Engineer: The standout feature of this site is a tryptophan in a loop between two helices, in a mostly nonpolar neighbourhood. The target is a DUF697 domain-containing protein from Bacteroidales, and the binder is a 67-residue minibinder.
Target sequence: MSELNHLLHAAYELVQALDKMTDDSLPQEIADVVKLHAKLAVGSAWVPVPGADVAAGAVNIWTMYLRINGKIGMKLGESVLKTIASAVATNLASYAAVLAVGGALKFIPGIGSIGGAVVMSGALYAVTLASGYVYLRALTALLRKGGVVDGSKLKESVDDFMNNNRSEIKNFINAAKKDYKKEKN
Starting binder: MSRKEKVKILEALSLKYALKFGKKLIKNLNKDDKDIMKDFKKVKKEFLDEVGEYLTPEEYKEIVKNA
What does the binder do around that tryptophan?

Analyst: The tryptophan is the target's Trp46. In the starting model, the binder's Phe47, Lys44 and Ile63 all rest against it. Binder helix 1 runs along the target's Val49, Ala52, Ala55, Val59 and Trp62, while helix 2 covers Leu36 and Leu40 and pairs its Asp33 with the target's Arg67. The structures and the binding effects we discuss are all computed, and no experiment has tested them.

Engineer: Which direction does the predicted affinity move with a double mutant on helix 1, glutamate 11 to lysine plus leucine 25 to isoleucine?

Analyst: Upward, according to the model, so this becomes the current lead. Glu11 lies against the target's Val49 and Ala52; Lys11 makes only light contact with Ala52 and Asp53. Ile25 keeps Leu25's contact with Thr63 and adds Arg67. A positive charge near the target's acidic Asp53 probably suits the site better than a negative one, but the two mutations are not separated.

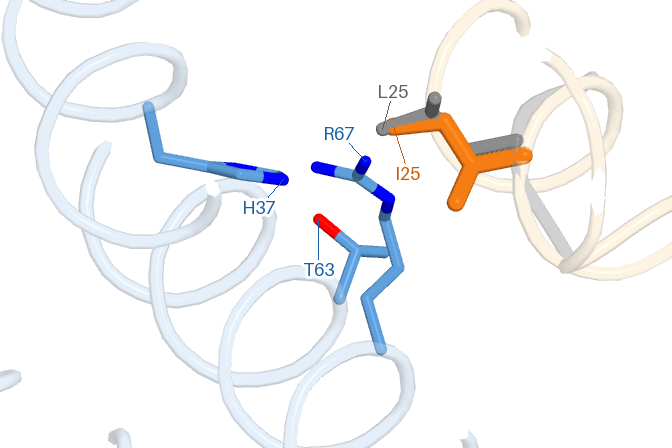
Leucine 25 to isoleucine, with the old side chain in gray, the new one in orange and the target's His37, Thr63 and Arg67 in blue. Only one of the repeated predictions is pictured each time, with dashes for its possible hydrogen bonds; some don't hold up in repeat predictions, and the text doesn't count them.

Engineer: Sort the next mutant into stronger binder, weaker binder or no change: alanine 18 to tyrosine on helix 1, with glutamate 62 to leucine on helix 3.

Analyst: Weaker binder, by a wide predicted margin, so the lead stays. Ala18 is a small residue nestled against the target's Ala56 and Val59. Tyr18 keeps both, reaches Asn60 and hydrogen-bonds to Ser44, yet the binder's Lys44 loses its hydrogen bond to the backbone of Gly43. Leu62 gives up Glu62's slight contact with Gly110 and Ser113. Tyrosine's bulk may be too much for a spot that holds alanine, though the mutations came together.

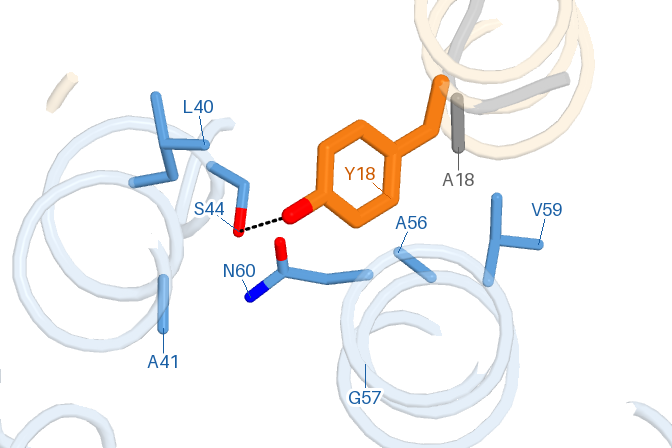
Alanine 18 to tyrosine, shown with the target's Ser44, Ala56, Val59 and Asn60.

Engineer: Is leucine 29 to valine, in the loop after helix 1, combined with isoleucine 36 to arginine on helix 2, favourable or unfavourable for binding?

Analyst: Unfavourable, and the predicted loss is large; the lead is unchanged. In the lead, Leu29 covers the target's Leu66, and Ile36 sits against Leu36 and Arg67. The mutant's placement is too uncertain to read new contacts from. A likely problem is Arg36, which would bring a positive charge towards the target's own Arg67, but the valine could contribute too.

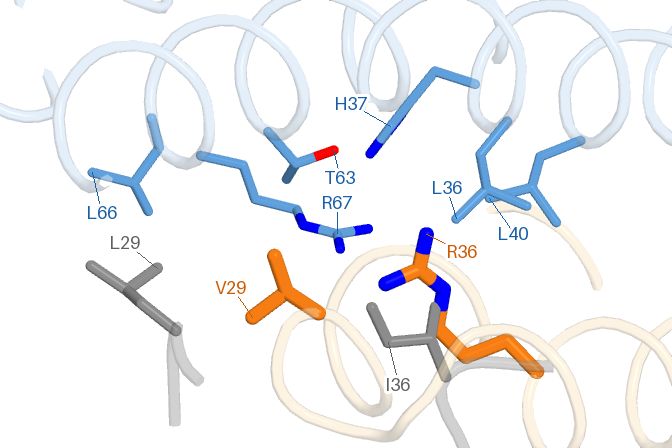
Leucine 29 to valine and isoleucine 36 to arginine, shown with the target's Leu36, Leu66 and Arg67.

Engineer: Does isoleucine 25 to tyrosine, with alanine 67 to glutamine at the chain's end, strengthen how the binder holds onto the target?

Analyst: No, binding is predicted to get much weaker, and the current lead stands. Ile25 touches the target's Thr63 and Arg67, while Ala67 makes only slight contact with Gly43. With the mutant, the model does not settle on a dependable pose. Tyrosine may simply be too large for the space isoleucine fills, although the glutamine is not ruled out as a cause.

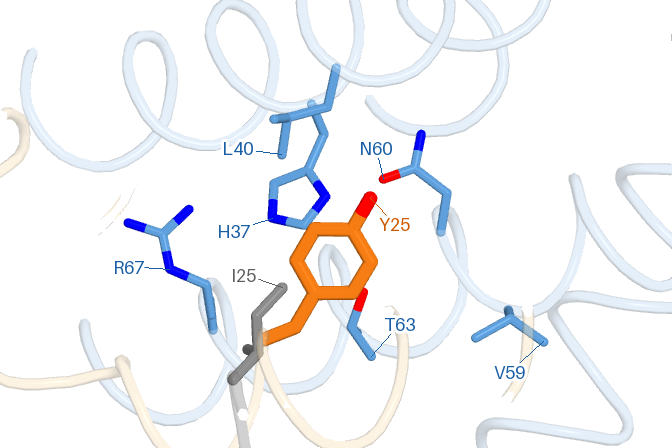
Isoleucine 25 to tyrosine, laid onto the earlier design's pose beside the target's Thr63 and Arg67.

Engineer: Is binding enhanced by the variant with lysine 31 to tyrosine, in the loop before helix 2, and phenylalanine 47 to tyrosine on helix 2?

Analyst: No, it is strongly diminished in the prediction, so the lead holds. Tyr31 grazes the target's Arg67 just as Lys31 does. Tyr47 keeps Phe47's contact with Trp46 and adds Ala45. Elsewhere, the binder's Leu10 gains Val49, and Ser14 gains contact with Trp46 and a hydrogen bond to its backbone. These contacts look richer, so they do not explain the drop.

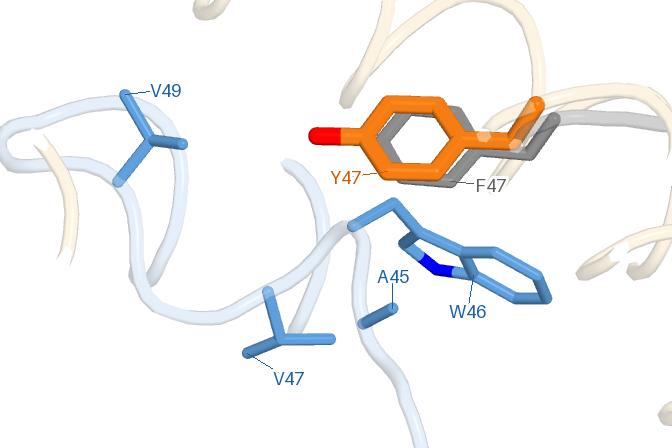
Phenylalanine 47 to tyrosine, shown with the target's Ala45 and Trp46.

Engineer: Which direction does affinity go with a triple mutant: valine 7 to isoleucine, leucine 15 to lysine and aspartate 33 to glycine?

Analyst: Sharply downward, by prediction, and the lead is kept. Val7 only brushes the target's Val49. Leu15 sits on Ala55, and Asp33 touches Leu36 while forming a salt bridge with Arg67. No reliable pose emerges for the mutant. Glycine has no side chain to pair with Arg67, which plausibly hurts, but the share owed to each mutation is unknown.

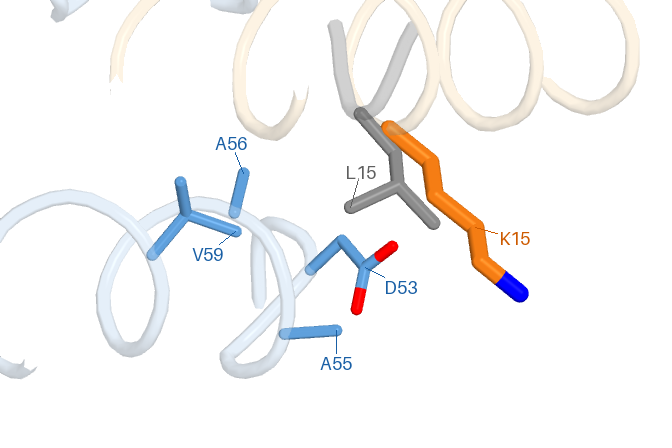
Leucine 15 to lysine, laid onto the earlier design's pose near the target's Ala55, Ala56 and Val59.

Engineer: Which bin suits aspartate 33 to valine with glutamate 59 to asparagine on helix 3: stronger, weaker or no change?

Analyst: Weaker binder, again by a large predicted step; the lead does not move. Val33 still touches the target's Leu36 but loses the salt bridge to Arg67. Asn59 drops Glu59's light contact with Phe107 and Pro109, and the binder's Met37 comes away from Leu36. The lost charge pairing is a reasonable explanation, though not an isolated one.

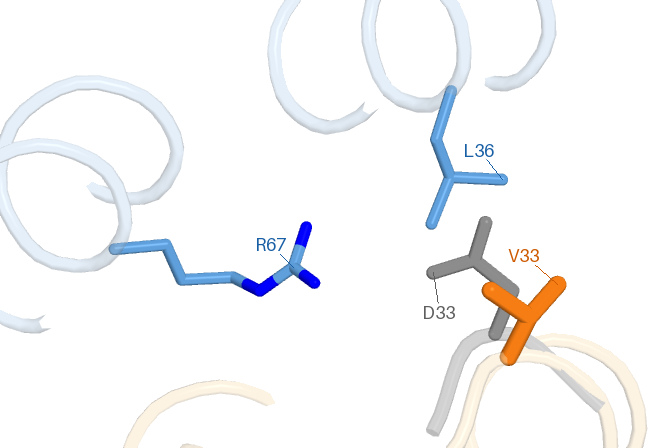
Aspartate 33 to valine, shown with the target's Leu36 and Arg67.

Engineer: Is lysine 44 to arginine on helix 2, with glutamate 59 to glutamine, favourable or unfavourable?

Analyst: Neither; it is predicted to be about neutral, so the existing lead is retained. Arg44 keeps Lys44's hydrogen bond to the backbone of the target's Gly43 but loses contact with Trp46. Gln59 has no lasting contact, while the binder's Lys11 gains a hydrogen bond to the backbone of Pro50. Preserving the positive charge at 44 may be what keeps this pair level.

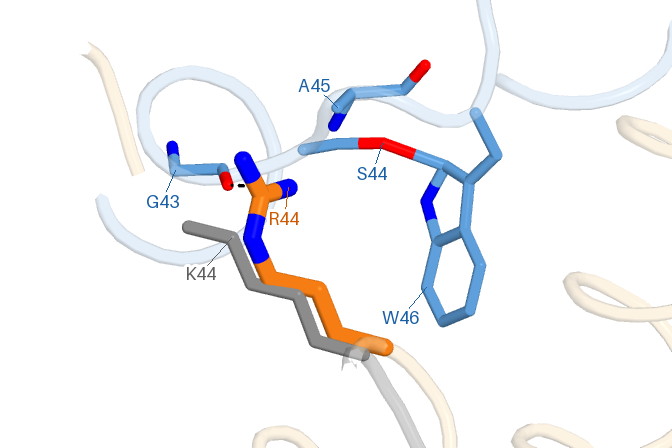
Lysine 44 to arginine, shown with the target's Gly43 and Trp46.

Engineer: Does valine 43 to isoleucine, paired with phenylalanine 47 to aspartate, strengthen the hold?

Analyst: No, the hold is expected to be far weaker, and the lead remains. Val43 has no lasting target contact to begin with, whereas Phe47 lies against Trp46. The mutant's pose is unreliable, so its new contacts cannot be described. Putting a charged side chain where an aromatic one meets tryptophan is the probable fault.

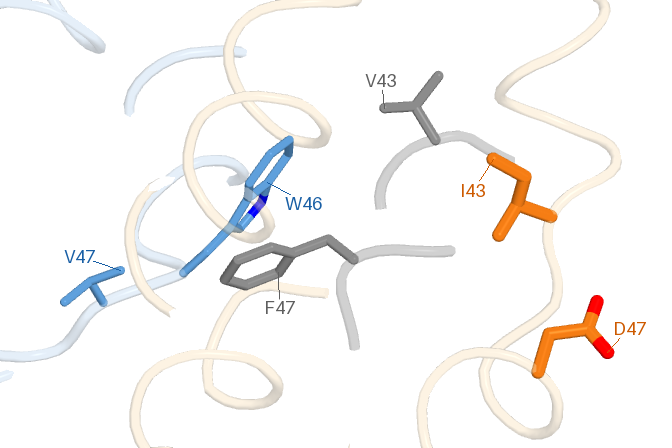
Valine 43 to isoleucine and phenylalanine 47 to aspartate, laid onto the earlier design's pose near the target's Trp46 and Val47.

Engineer: Is binding enhanced by isoleucine 25 to asparagine with asparagine 66 to threonine near the end of helix 3?

Analyst: No, it is diminished in the model, plainly though not drastically, and the lead stays. Asn25 hydrogen-bonds to the target's Arg67 but gives up Thr63, which the binder's Ile26 picks up instead. Thr66 touches Ile114 and Ala117 only lightly, where Asn66 had a firmer contact with Ala117. The new hydrogen bond may not repay the nonpolar surface lost with isoleucine.

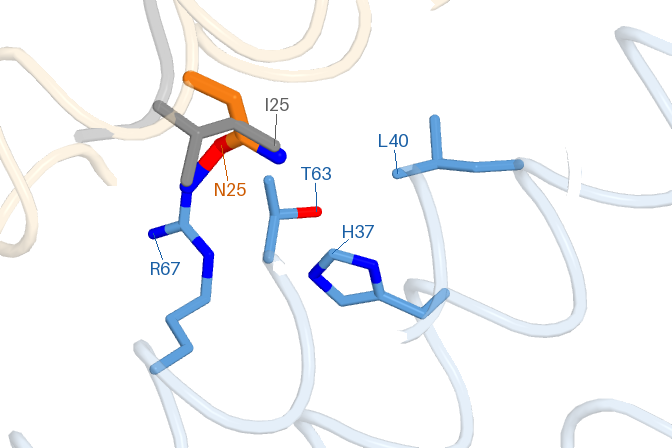
Isoleucine 25 to asparagine, shown with the target's Thr63 and Arg67.

Engineer: Which way does affinity move with tyrosine 17 to leucine, lysine 44 to glutamate and glutamate 59 to aspartate together?

Analyst: Downward, and by a lot in the prediction; the lead is untouched. Tyr17 rests on the target's Trp46, but Leu17 finds no steady partner. Glu44 loses both the hydrogen bond to Gly43's backbone and the contact with Trp46, leaving slight contact with Ser44 and Ala45. Asp59 makes no lasting contact, and the whole pose shifts. Reversing the charge at 44 probably contributes, but three mutations are entangled here.

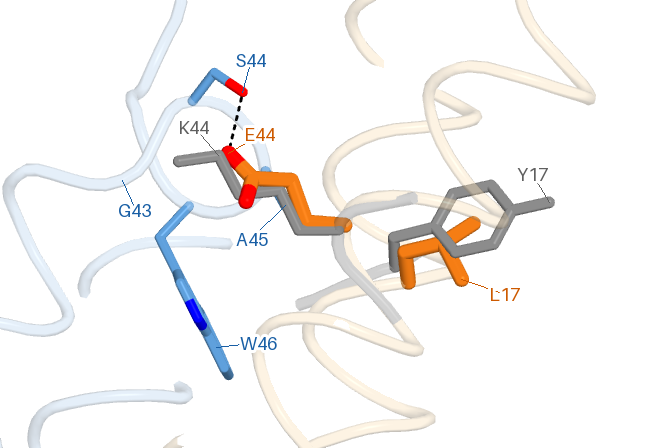
Tyrosine 17 to leucine and lysine 44 to glutamate, shown with the target's Gly43, Ser44, Ala45 and Trp46.

Engineer: Sort isoleucine 26 to threonine on helix 1, with isoleucine 36 to phenylalanine, into the same three bins.

Analyst: Weaker binder, with a large predicted loss, so the lead carries on. Thr26 keeps the target's Trp62 and swaps Leu66 for Glu78. Phe36 keeps Leu36 and Arg67 and adds Leu40. Meanwhile the binder's Lys44 loses its hydrogen bond to Gly43's backbone. Those modest changes do not account for so large a fall.

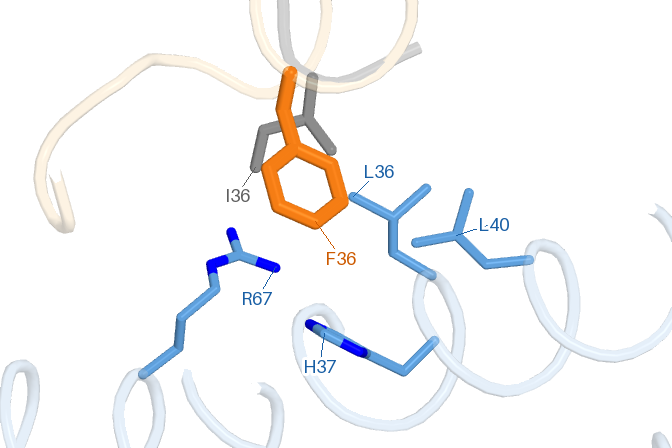
Isoleucine 36 to phenylalanine, shown with the target's Leu36, Leu40 and Arg67.

Engineer: Is the combination of alanine 18 to serine, lysine 31 to asparagine and aspartate 33 to lysine favourable?

Analyst: Unfavourable, strongly so by prediction, and the lead is unchanged. Ala18 fits against the target's Ala56 and Val59, Lys31 brushes Arg67, and Asp33 pairs with Arg67. The mutant gives no trustworthy pose. Lysine at 33 would set like charges facing each other at Arg67, the likeliest trouble, though serine and asparagine may add to it.

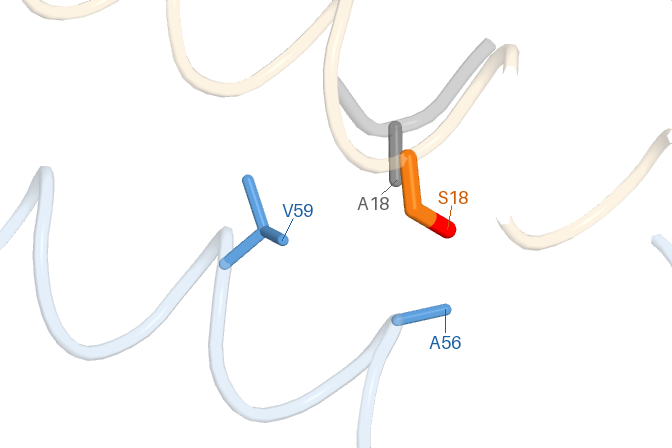
Alanine 18 to serine, laid onto the earlier design's pose beside the target's Ala56 and Val59.

Engineer: Does serine 14 to lysine, with isoleucine 26 to valine, both on helix 1, strengthen binding?

Analyst: Yes, the model expects stronger binding, and this mutant becomes the current lead. Ser14 only skims the target's Trp46, Val47 and Ala56. Lys14 forms a salt bridge with Asp53, hydrogen-bonds to the backbones of Ser44 and Val47, and lies along Val49 and Ala52. Val26 keeps Trp62 but loses Leu66. The opposite charges of Lys14 and Asp53 offer a natural reason, even if valine's part is unresolved.

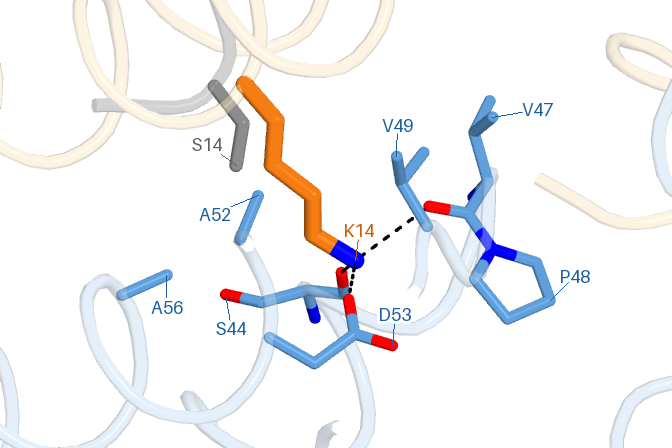
Serine 14 to lysine, shown with the target's Ser44, Val47, Val49, Ala52 and Asp53.

Engineer: Is binding enhanced by valine 7 to isoleucine, lysine 11 to glutamine and valine 26 to glutamine, again all on helix 1?

Analyst: Yes, enhanced, according to the prediction, and the lead passes to this mutant. Ile7 lightly touches the target's Val49 and Pro50, where Val7 reached only Val49. Gln11 keeps Lys11's contacts with Val49 and Ala52 and hydrogen-bonds to Pro50's backbone. Gln26 keeps Trp62, regains Leu66 and hydrogen-bonds to Glu78, while the binder's Met37 gains Leu40. The glutamines probably help by combining polar bonds with nonpolar contact, but the three mutations are not tested apart.

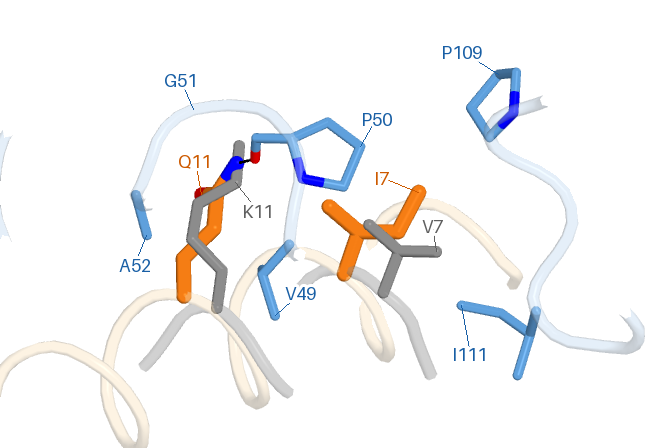
Valine 7 to isoleucine and lysine 11 to glutamine, shown with the target's Val49, Pro50 and Ala52.

Engineer: Which direction does affinity take with leucine 15 to histidine, glutamine 26 to serine and phenylalanine 47 to leucine?

Analyst: Downward, a plain predicted loss, so the lead is kept. His15 has only a faint hold on the target's Ala55 and Val59. Ser26 retains Trp62 but loses Leu66 and the hydrogen bond to Glu78. Leu47 keeps Val47 but not Trp46. The pose shifts, and new contacts at Val47 and Pro48 do not make up for this. Shorter side chains at 26 and 47 may leave too little contact, though the blame is shared among three mutations.

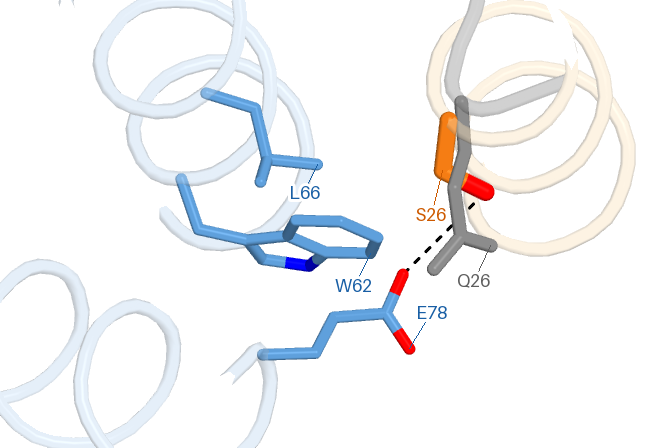
Glutamine 26 to serine, shown with the target's Trp62, Leu66 and Glu78.

Engineer: Which design stands as the overall best?

Analyst: The one carrying isoleucine 7, glutamine 11, lysine 14, isoleucine 25 and glutamine 26, which is predicted to bind far better than the starting design.
Final binder: MSRKEKIKILQALKLKYALKFGKKIQKNLNKDDKDIMKDFKKVKKEFLDEVGEYLTPEEYKEIVKNA

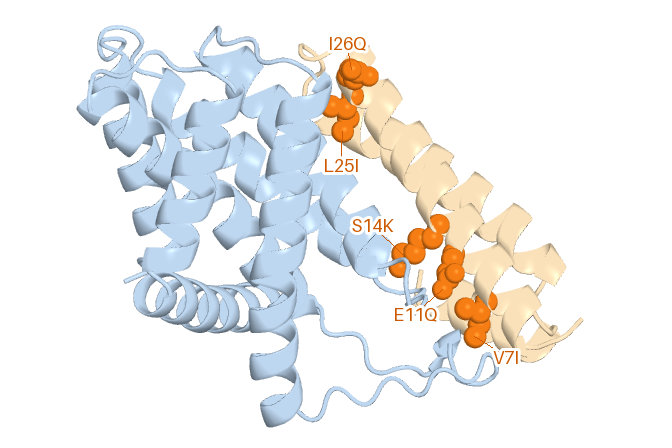
The whole final complex, with the target in pale blue, the binder in pale orange and the side chains that differ from the start as orange spheres.

Engineer: What does this target want from a binder?

Analyst: The predictions favor a helix 1 that mixes nonpolar contact with well-placed polar groups. Position 14 suits a lysine that can reach Asp53, and position 11 does well with glutamine beside Val49, Ala52 and Pro50. At 26, glutamine serves Trp62, Leu66 and Glu78 together; the mutants with threonine or serine there fare worse. Leucine at 15, small alanine at 18 and isoleucine at 25 look worth keeping, since every mutant that replaces them from the current lead loses ground.

On helix 2, the predictions favor aspartate at 33 to pair with Arg67, isoleucine at 36 against Leu36, and phenylalanine at 47 against Trp46. Position 44 appears to want a positive charge: arginine is tolerated, while the mutant with glutamate falls far behind. The things to avoid are a positive charge facing Arg67, a negative one at 44 or 47, and extra bulk at 18 or 25. Most of these warnings come from combined mutations, so they are leanings rather than settled rules. More contacts alone are no guarantee either, as the tyrosine 47 mutant shows.